Designing a minibinder against 3-deoxy-manno-octulosonate cytidylyltransferase

The site on this bacterial enzyme poses a problem of mixed chemistry. A helix near the N terminus displays leucine, methionine and tyrosine side chains among charged ones, and a neighboring loop offers an aspartate and exposed backbone. A binder has to cover the greasy surface while leaving the polar groups around it with partners or access to water.

The target sequence is: MKLEKNGYLRSLELRMMAKVTGVIPARYKSTRFEGKPLAILEGKTMIQMVYEKCCKSKLLDQIMVATDDQRIYDNVLSFGGNAIMTETNIATGSDRCYEAVKYDSCDIVVNIQGDEPLIDPNVIDICIQALIDAPEAVCSTPVVKSNNPDEINSPHAVKVVLNKKLEALYFSRYPIPFFRNNLDDEIYYRHIGLYCYRKYFLEQFVSMAQTFLELSESLEQLRILENGYKIQCCLVDYESVGVDTPEDLEKVKRLLKI

The starting design, a 79-residue helical minibinder, is: MAEALADQIRRAAYQLRALYDQGKISEDQYLRQLEEADDIRSDGKEKGVDLLVNDFSNPDFRELYRRFERIRRFVEENQ

Predicted complex (target, then binder):
Amino acid sequence: MKLEKNGYLRSLELRMMAKVTGVIPARYKSTRFEGKPLAILEGKTMIQMVYEKCCKSKLLDQIMVATDDQRIYDNVLSFGGNAIMTETNIATGSDRCYEAVKYDSCDIVVNIQGDEPLIDPNVIDICIQALIDAPEAVCSTPVVKSNNPDEINSPHAVKVVLNKKLEALYFSRYPIPFFRNNLDDEIYYRHIGLYCYRKYFLEQFVSMAQTFLELSESLEQLRILENGYKIQCCLVDYESVGVDTPEDLEKVKRLLKI
Amino acid sequence: MAEALADQIRRAAYQLRALYDQGKISEDQYLRQLEEADDIRSDGKEKGVDLLVNDFSNPDFRELYRRFERIRRFVEENQ
Repeated sequence: MKLEKNGYLRSLELRMMAKVTGVIPARYKSTRFEGKPLAILEGKTMIQMVYEKCCKSKLLDQIMVATDDQRIYDNVLSFGGNAIMTETNIATGSDRCYEAVKYDSCDIVVNIQGDEPLIDPNVIDICIQALIDAPEAVCSTPVVKSNNPDEINSPHAVKVVLNKKLEALYFSRYPIPFFRNNLDDEIYYRHIGLYCYRKYFLEQFVSMAQTFLELSESLEQLRILENGYKIQCCLVDYESVGVDTPEDLEKVKRLLKI
Repeated sequence: MAEALADQIRRAAYQLRALYDQGKISEDQYLRQLEEADDIRSDGKEKGVDLLVNDFSNPDFRELYRRFERIRRFVEENQ
């Protein structure tokens, strides 16, 4: 039988067999916005907004908030969500995600940022499916086309260069690639900070030493590339709006109004 | 003891694959059963039903379980 002809069946088959756990890491303490996950948007905490968006994902089998703070934990339980307490001294969101699932029987772990209250559950599903469809990859992550000069030149926006299979070649805070020859399709790709990992790889990843390019760029995903592993990207049409400061929260409030 | 519906659906997908690989069901039968299993999960998500908890007091859960029982019966009848 022709494997490529039945790509839909293969895709559906793998989707039905994989167990996928979404983890929303959330800390109370933040230098720019203490208590950020509990900030109120439209009568709900920000973590509640993110959690409820994730519940609309078709491919997440379960969702949990991984937190170091009882106030966040109690808030999640108050709206009927699942939460797990993790140690305060965990260094990264990725480490916290692994801590949350290390005894869980899942195949795929999705690290979902707790500060993106407008996250699109369809983007989550596309990202999961991209990993399922890419057996040679250990991680998947979304990208979006960008031609906005302010975004391209900002070191806070991460740019990605891709091969023809949409595997990441490199991520940088610098505008990449260099368009020397003024081709018609000069489009940058901007990274969306949502990651799907094979659980067995997430276990390895949190044990890996930080790498030179990871430290140089302050981009954790470069550890994956520097160790010779593949990251499968997926193209999405999504405007990522993260909340890092109280001013960002006000921007989100304006976006939720007509 | 009582396996969650979500885990039962996943196990049924493995069982359907085995039946298909053994030639006991057609590709069309296999596809239709997988699509119904996927639809059960999607409909549960849309209705806010937790498929990790077998809450038979919830009528939406009971309907999803009845739909799944048809898949389980299909597997049993073709083994």

All structures here are models, so every effect on binding is computed rather than measured.

1. Methionine in place of Glu35 and arginine in place of Lys45, both on the binder's second helix, come with glycine in place of loop residue Leu52. The design scores below the start. Position 35 gives up its hydrogen bond to target Tyr8, and position 52 loses contact with target Gln62. Arg45 keeps a hydrogen bond to the backbone of target Leu60 and adds one at Ser57, apparently too little compensation.

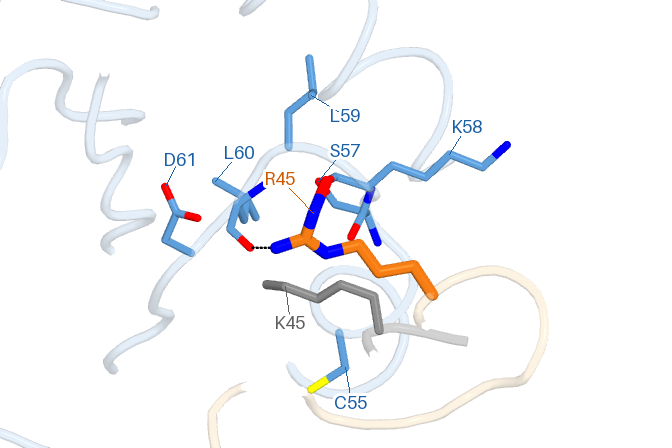
Arginine in place of binder Lys45 near target Ser57, Lys58 and Leu60, with the old side chain gray, the new one orange and target residues blue. Only one of the repeated predictions is pictured each time, with dashes for its possible hydrogen bonds; some don't hold up in repeat predictions, and the text doesn't count them.

2. Glutamine in place of Asp38 on the second helix, asparagine in place of Leu52 and methionine in place of Glu69 on the third helix are predicted to strengthen binding, and this becomes the working design. Gln38 still lies against target Leu12 and Met16, and trades a salt bridge to Arg15 for a hydrogen bond. Asn52 leaves target Gln62 and hydrogen-bonds to the backbone of Asp61, a natural role for an amide. Position 69 stays clear of the target. The gain cannot be assigned to any one mutation.

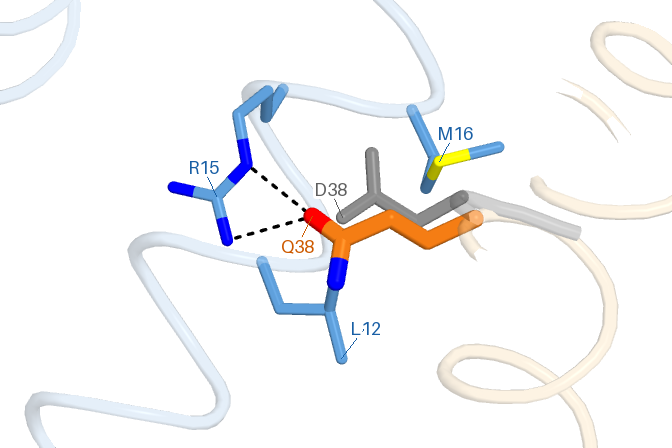
Glutamine in place of binder Asp38, with target Leu12, Arg15 and Met16.

3. With glutamine in place of Glu27 and proline in place of Leu31, both on the second helix, the design scores level with the working design, which is retained. Gln27 loses contact with target Leu9, and Pro31 only grazes Leu9 and Leu12 where leucine rested against Tyr8 and Leu9. Proline also tends to disrupt helices, so the tolerance is surprising, and the contacts do not explain it.

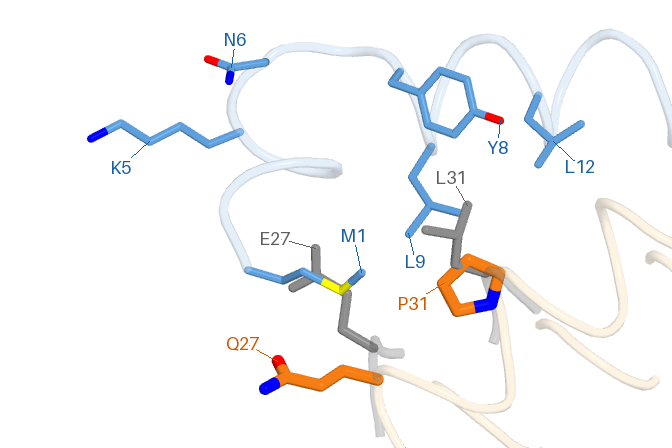
Proline in place of binder Leu31 and glutamine in place of Glu27, near target Lys5, Tyr8, Leu9 and Leu12.

4. The first helix receives aspartate in place of Arg10, glutamate in place of Ala13 and isoleucine in place of Tyr14. This design scores far below the working design, and the model cannot place it reliably. Binder Arg10 had paired with target Asp61 and lain along Met17 and Lys19, while Ala13 met target Met16 and Tyr14 met Met17. Plausibly, one new carboxylate repels Asp61 and the other is forced against a nonpolar methionine.

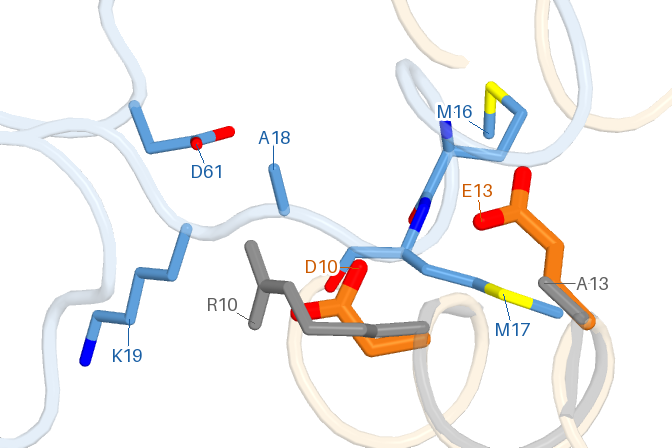
Aspartate in place of binder Arg10 and glutamate in place of Ala13, overlaid on the earlier pose beside target Met16, Met17, Lys19 and Asp61.

5. Serine in place of Leu34, midway along the second helix, and aspartate in place of Asn52 are predicted to weaken binding sharply, again leaving the binder's position uncertain. Leu34 had covered target Leu12 and Glu13, a surface serine is probably too small and polar to shield. Aspartate may also be unwelcome where the asparagine bonded to the backbone of the target's acidic Asp61.

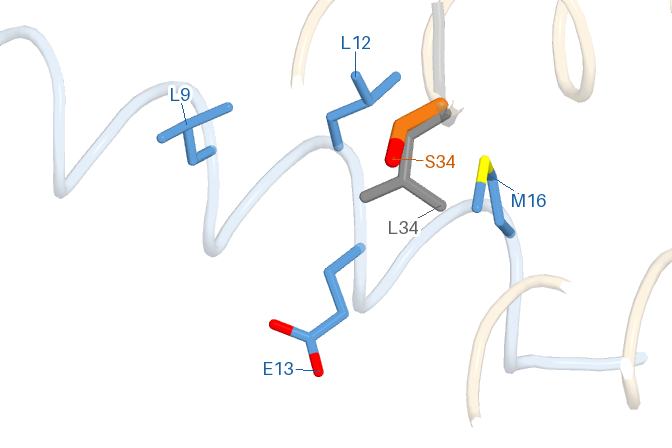
Serine in place of binder Leu34, with target Leu9, Leu12, Glu13 and Met16.

6. Lysine in place of Arg17 on the first helix and lysine in place of Arg41 on the second give a design that scores above the working design and replaces it. Lys17 preserves the salt bridge to target Glu13 and the contact with Met17, although it sits near the like charge of target Arg10. Lys41 keeps the bridge to target Asp61 and the contact with Met16. With the same partners retained, the contacts offer no clear reason for the gain.

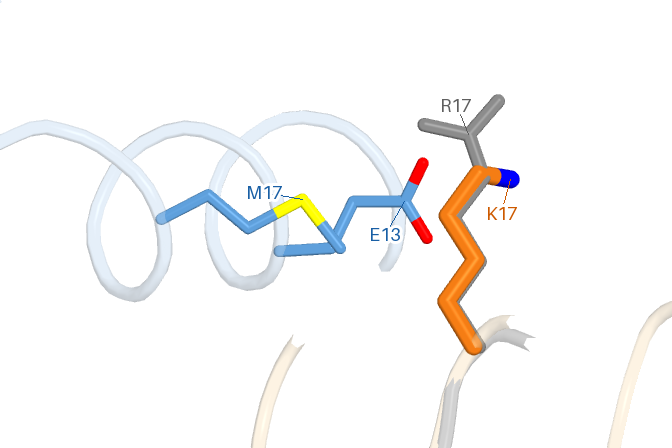
Lysine in place of binder Arg17, with target Glu13 and Met17.

7. Tryptophan in place of Ala37 on the second helix, together with methionine in place of Asn52, scores far below the working design. Met52 has no side-chain donor to sustain the hydrogen bond to the backbone of target Asp61. Trp37 only brushes target Met16, as alanine did, while binder Ala13, Leu34 and Lys41 all lose their contact with that methionine. The bulky indole may be wedging the surfaces apart.

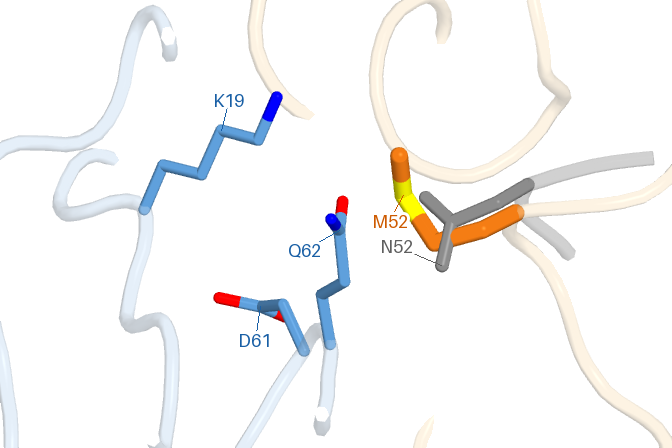
Methionine in place of binder Asn52, with target Lys19, Asp61 and Gln62.

8. Arginine in place of Tyr14 and arginine in place of Lys17, both on the first helix, are predicted to weaken binding. Arg14 still meets target Met17, and Arg17 still pairs with target Glu13. Binder Arg10, however, now sits close to target Lys19, so crowding of positive charge may contribute, as may undoing part of design 6.

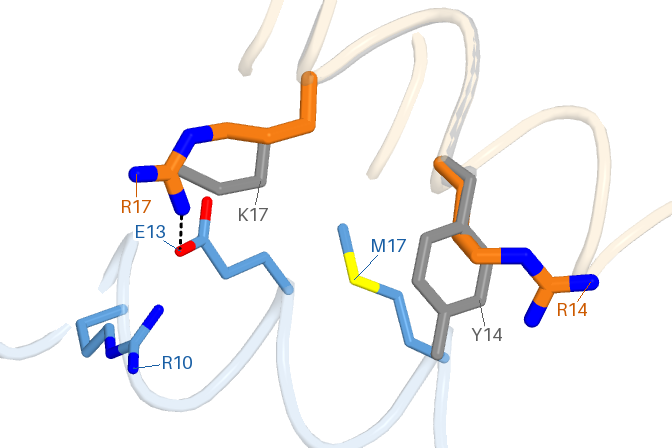
Arginines in place of binder Lys17 and Tyr14, with target Arg10, Glu13 and Met17.

9. A design with lysine in place of binder Arg10 and aspartate in place of Glu27 scores below the working design. Lys10 stays against target Met17 but leaves Lys19 and swaps Asp61 for Asp107, while binder Asp7 picks up target Lys19. The shorter Asp27 no longer reaches target Leu9. That contact was also lost in design 3 with no net cost, which casts suspicion on position 10.

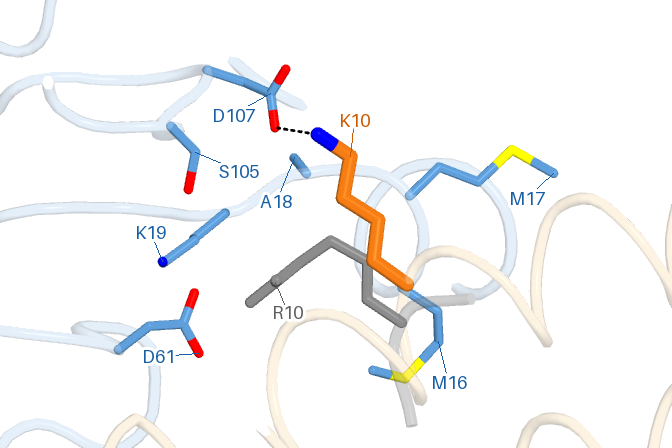
Lysine in place of binder Arg10, with target Met17, Lys19, Asp61 and Asp107.

10. Pairing arginine in place of Tyr14 with leucine in place of Glu35 is predicted to weaken binding. Leu35 gains a nonpolar contact with target Leu12 but cannot hydrogen-bond to Tyr8. Arg14 stays on target Met17, and binder Arg10 again approaches target Lys19. A new salt bridge from binder Glu27 to target Lys5 does not rescue the design. As in design 1, the lost bond to the tyrosine is a plausible cost.

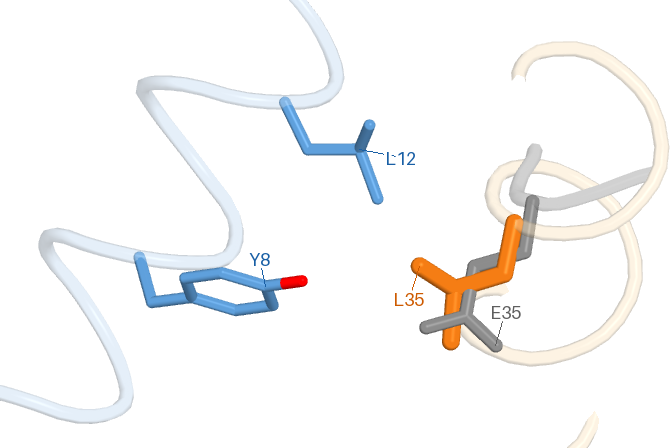
Leucine in place of binder Glu35, with target Tyr8 and Leu12.

11. With glycine in place of binder Arg10 and leucine in place of Tyr30 on the second helix, the design scores far below the working design and has no dependable binding orientation. Glycine offers no side chain to target Met17, Lys19 or Asp61 and may loosen the helix. Leucine might still cover target Leu9, but cannot supply the tyrosine's hydrogen bond to Glu13.

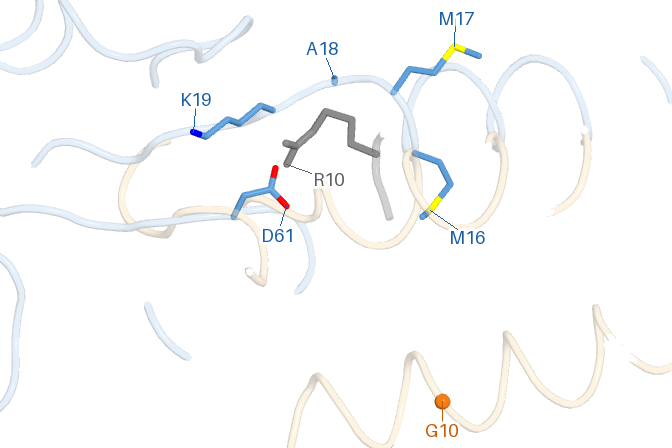
Glycine in place of binder Arg10, overlaid on the earlier pose beside target Met17, Lys19 and Asp61.

12. Histidine in place of Tyr30 and phenylalanine in place of Ser42, both on the second helix, are predicted to strengthen binding, making this the working design. His30 keeps the contact with target Leu9 and the hydrogen bond to Glu13, and now also rests against that glutamate. Where Ser42 had no lasting contact, Phe42 lies against target Lys58 and Leu59. An aromatic ring suits their aliphatic carbons, though either mutation could account for the gain.

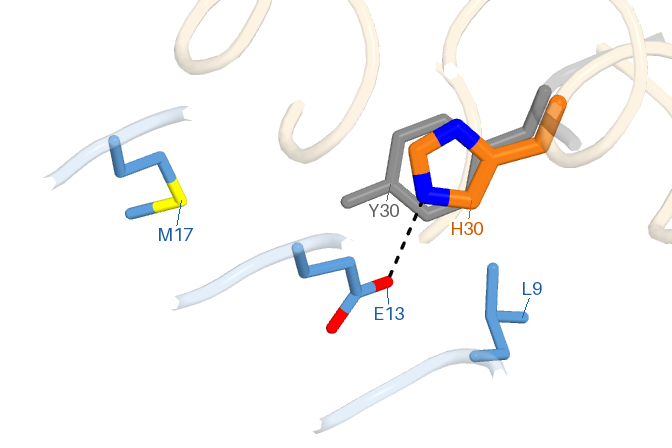
Histidine in place of binder Tyr30, with target Leu9, Glu13 and Met17.

13. Valine in place of Ile9 and valine in place of Arg10, neighbors on the first helix, score below the working design. Position 9 only skims target Met16 either way. Val10 keeps target Met17 but loses Lys19 and the salt bridge to Asp61, which seems the likelier cause, even with binder Asp7 now pairing with target Lys19.

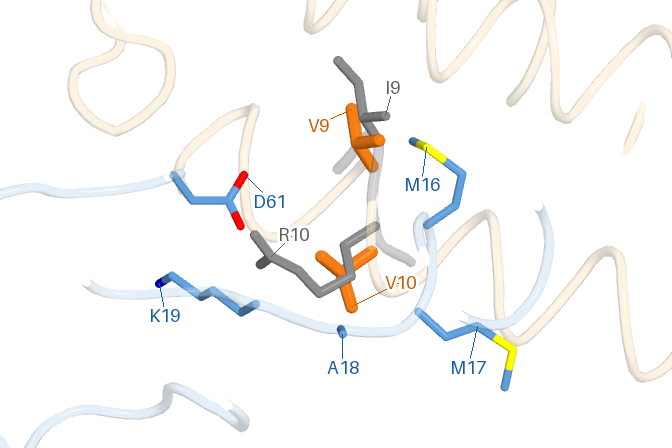
Valines in place of binder Arg10 and Ile9, with target Met16, Met17, Lys19 and Asp61.

14. Arginine in place of Tyr14 with glutamate in place of Gln38 leaves predicted binding about unchanged, and the working design stays. Glu38 keeps target Leu12 and Met16 and turns the hydrogen bond with Arg15 into a salt bridge. Arg14 remains on target Met17, with binder Arg10 once more near target Lys19. The mutations may offset each other, or both may be nearly neutral.

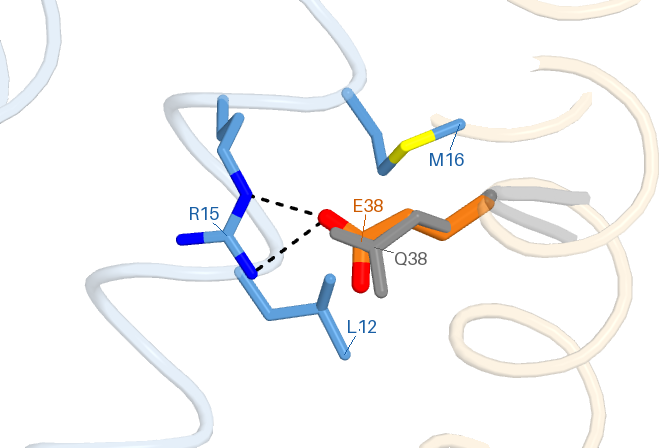
Glutamate in place of binder Gln38, with target Leu12, Arg15 and Met16.

15. The second helix takes tyrosine in place of His30, phenylalanine in place of Leu34 and glutamate in place of Phe42, and the design scores far below the working design. Tyr30 and Phe34 keep their predecessors' partners, but Glu42 loses target Lys58 and Leu59, and binder Glu27 slips off target Leu9. Losing the ring at 42 probably matters, and the larger Phe34 may fit poorly against target Leu12, Glu13 and Met16.

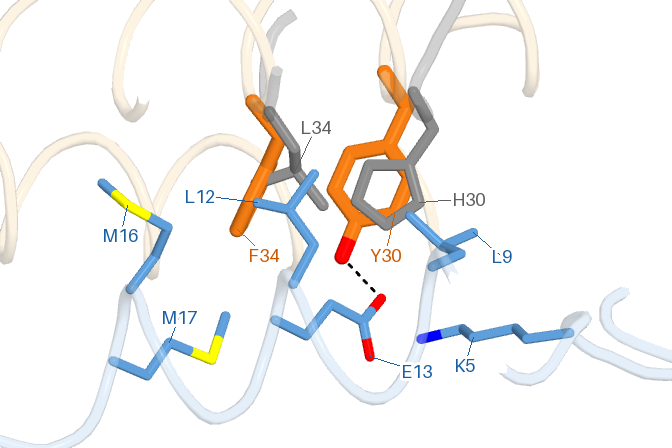
Phenylalanine in place of binder Leu34 and tyrosine in place of His30, with target Leu9, Leu12, Glu13 and Met16.

16. Phenylalanine in place of Tyr14 and asparagine in place of Lys17 are predicted to weaken binding. Phe14 preserves the contact with target Met17. The short, neutral Asn17 escapes the like charge of target Arg10 and still touches Glu13, but forfeits the salt bridge and its own contact with Met17, probably the greater cost. Binder Glu27 also loses target Leu9.

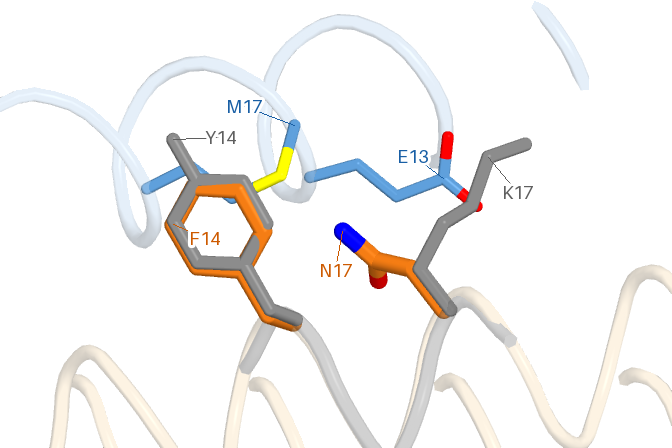
Asparagine in place of binder Lys17 and phenylalanine in place of Tyr14, with target Glu13 and Met17.

The best overall is design 12, which also carries the mutations of designs 2 and 6. It scores far above the start, and its interface is modeled with confidence.

The final sequence is: MAEALADQIRRAAYQLKALYDQGKISEDQHLRQLEEAQDIKFDGKEKGVDLNVNDFSNPDFRELYRRFMRIRRFVEENQ

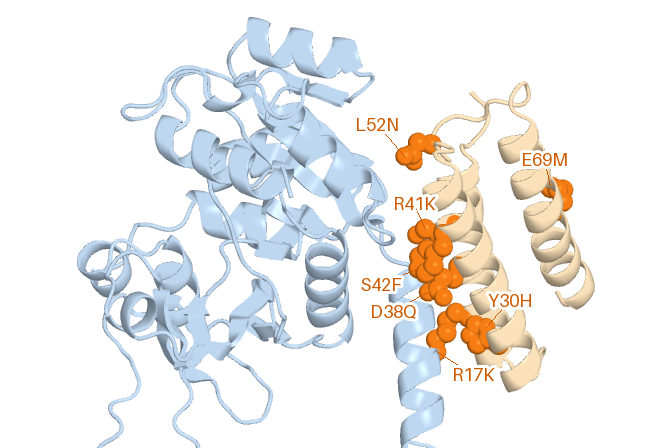
The final complex, with the target pale blue, the binder pale orange and side chains that differ from the start as orange spheres.

The predictions favor a snug nonpolar center: binder Leu34 over target Leu12 and Met16, small residues at 13 and 37, and Tyr14 against target Met17. Phe42 extends this cover to target Lys58 and Leu59. Around the center they favor matched polar partners: binder Arg10 and Lys41 for target Asp61, Asn52 for its backbone, Lys17 and His30 for target Glu13, Glu35 for target Tyr8, and glutamine or perhaps glutamate at 38 for target Arg15. Positions 27 and 31 appear more forgiving. Because the mutations came in groups, each preference is an inference, but the models argue against replacing binder Arg10, bringing acids near target Asp61, crowding target Met16, resizing Leu34, or trading the peripheral hydrogen bonds for purely greasy side chains.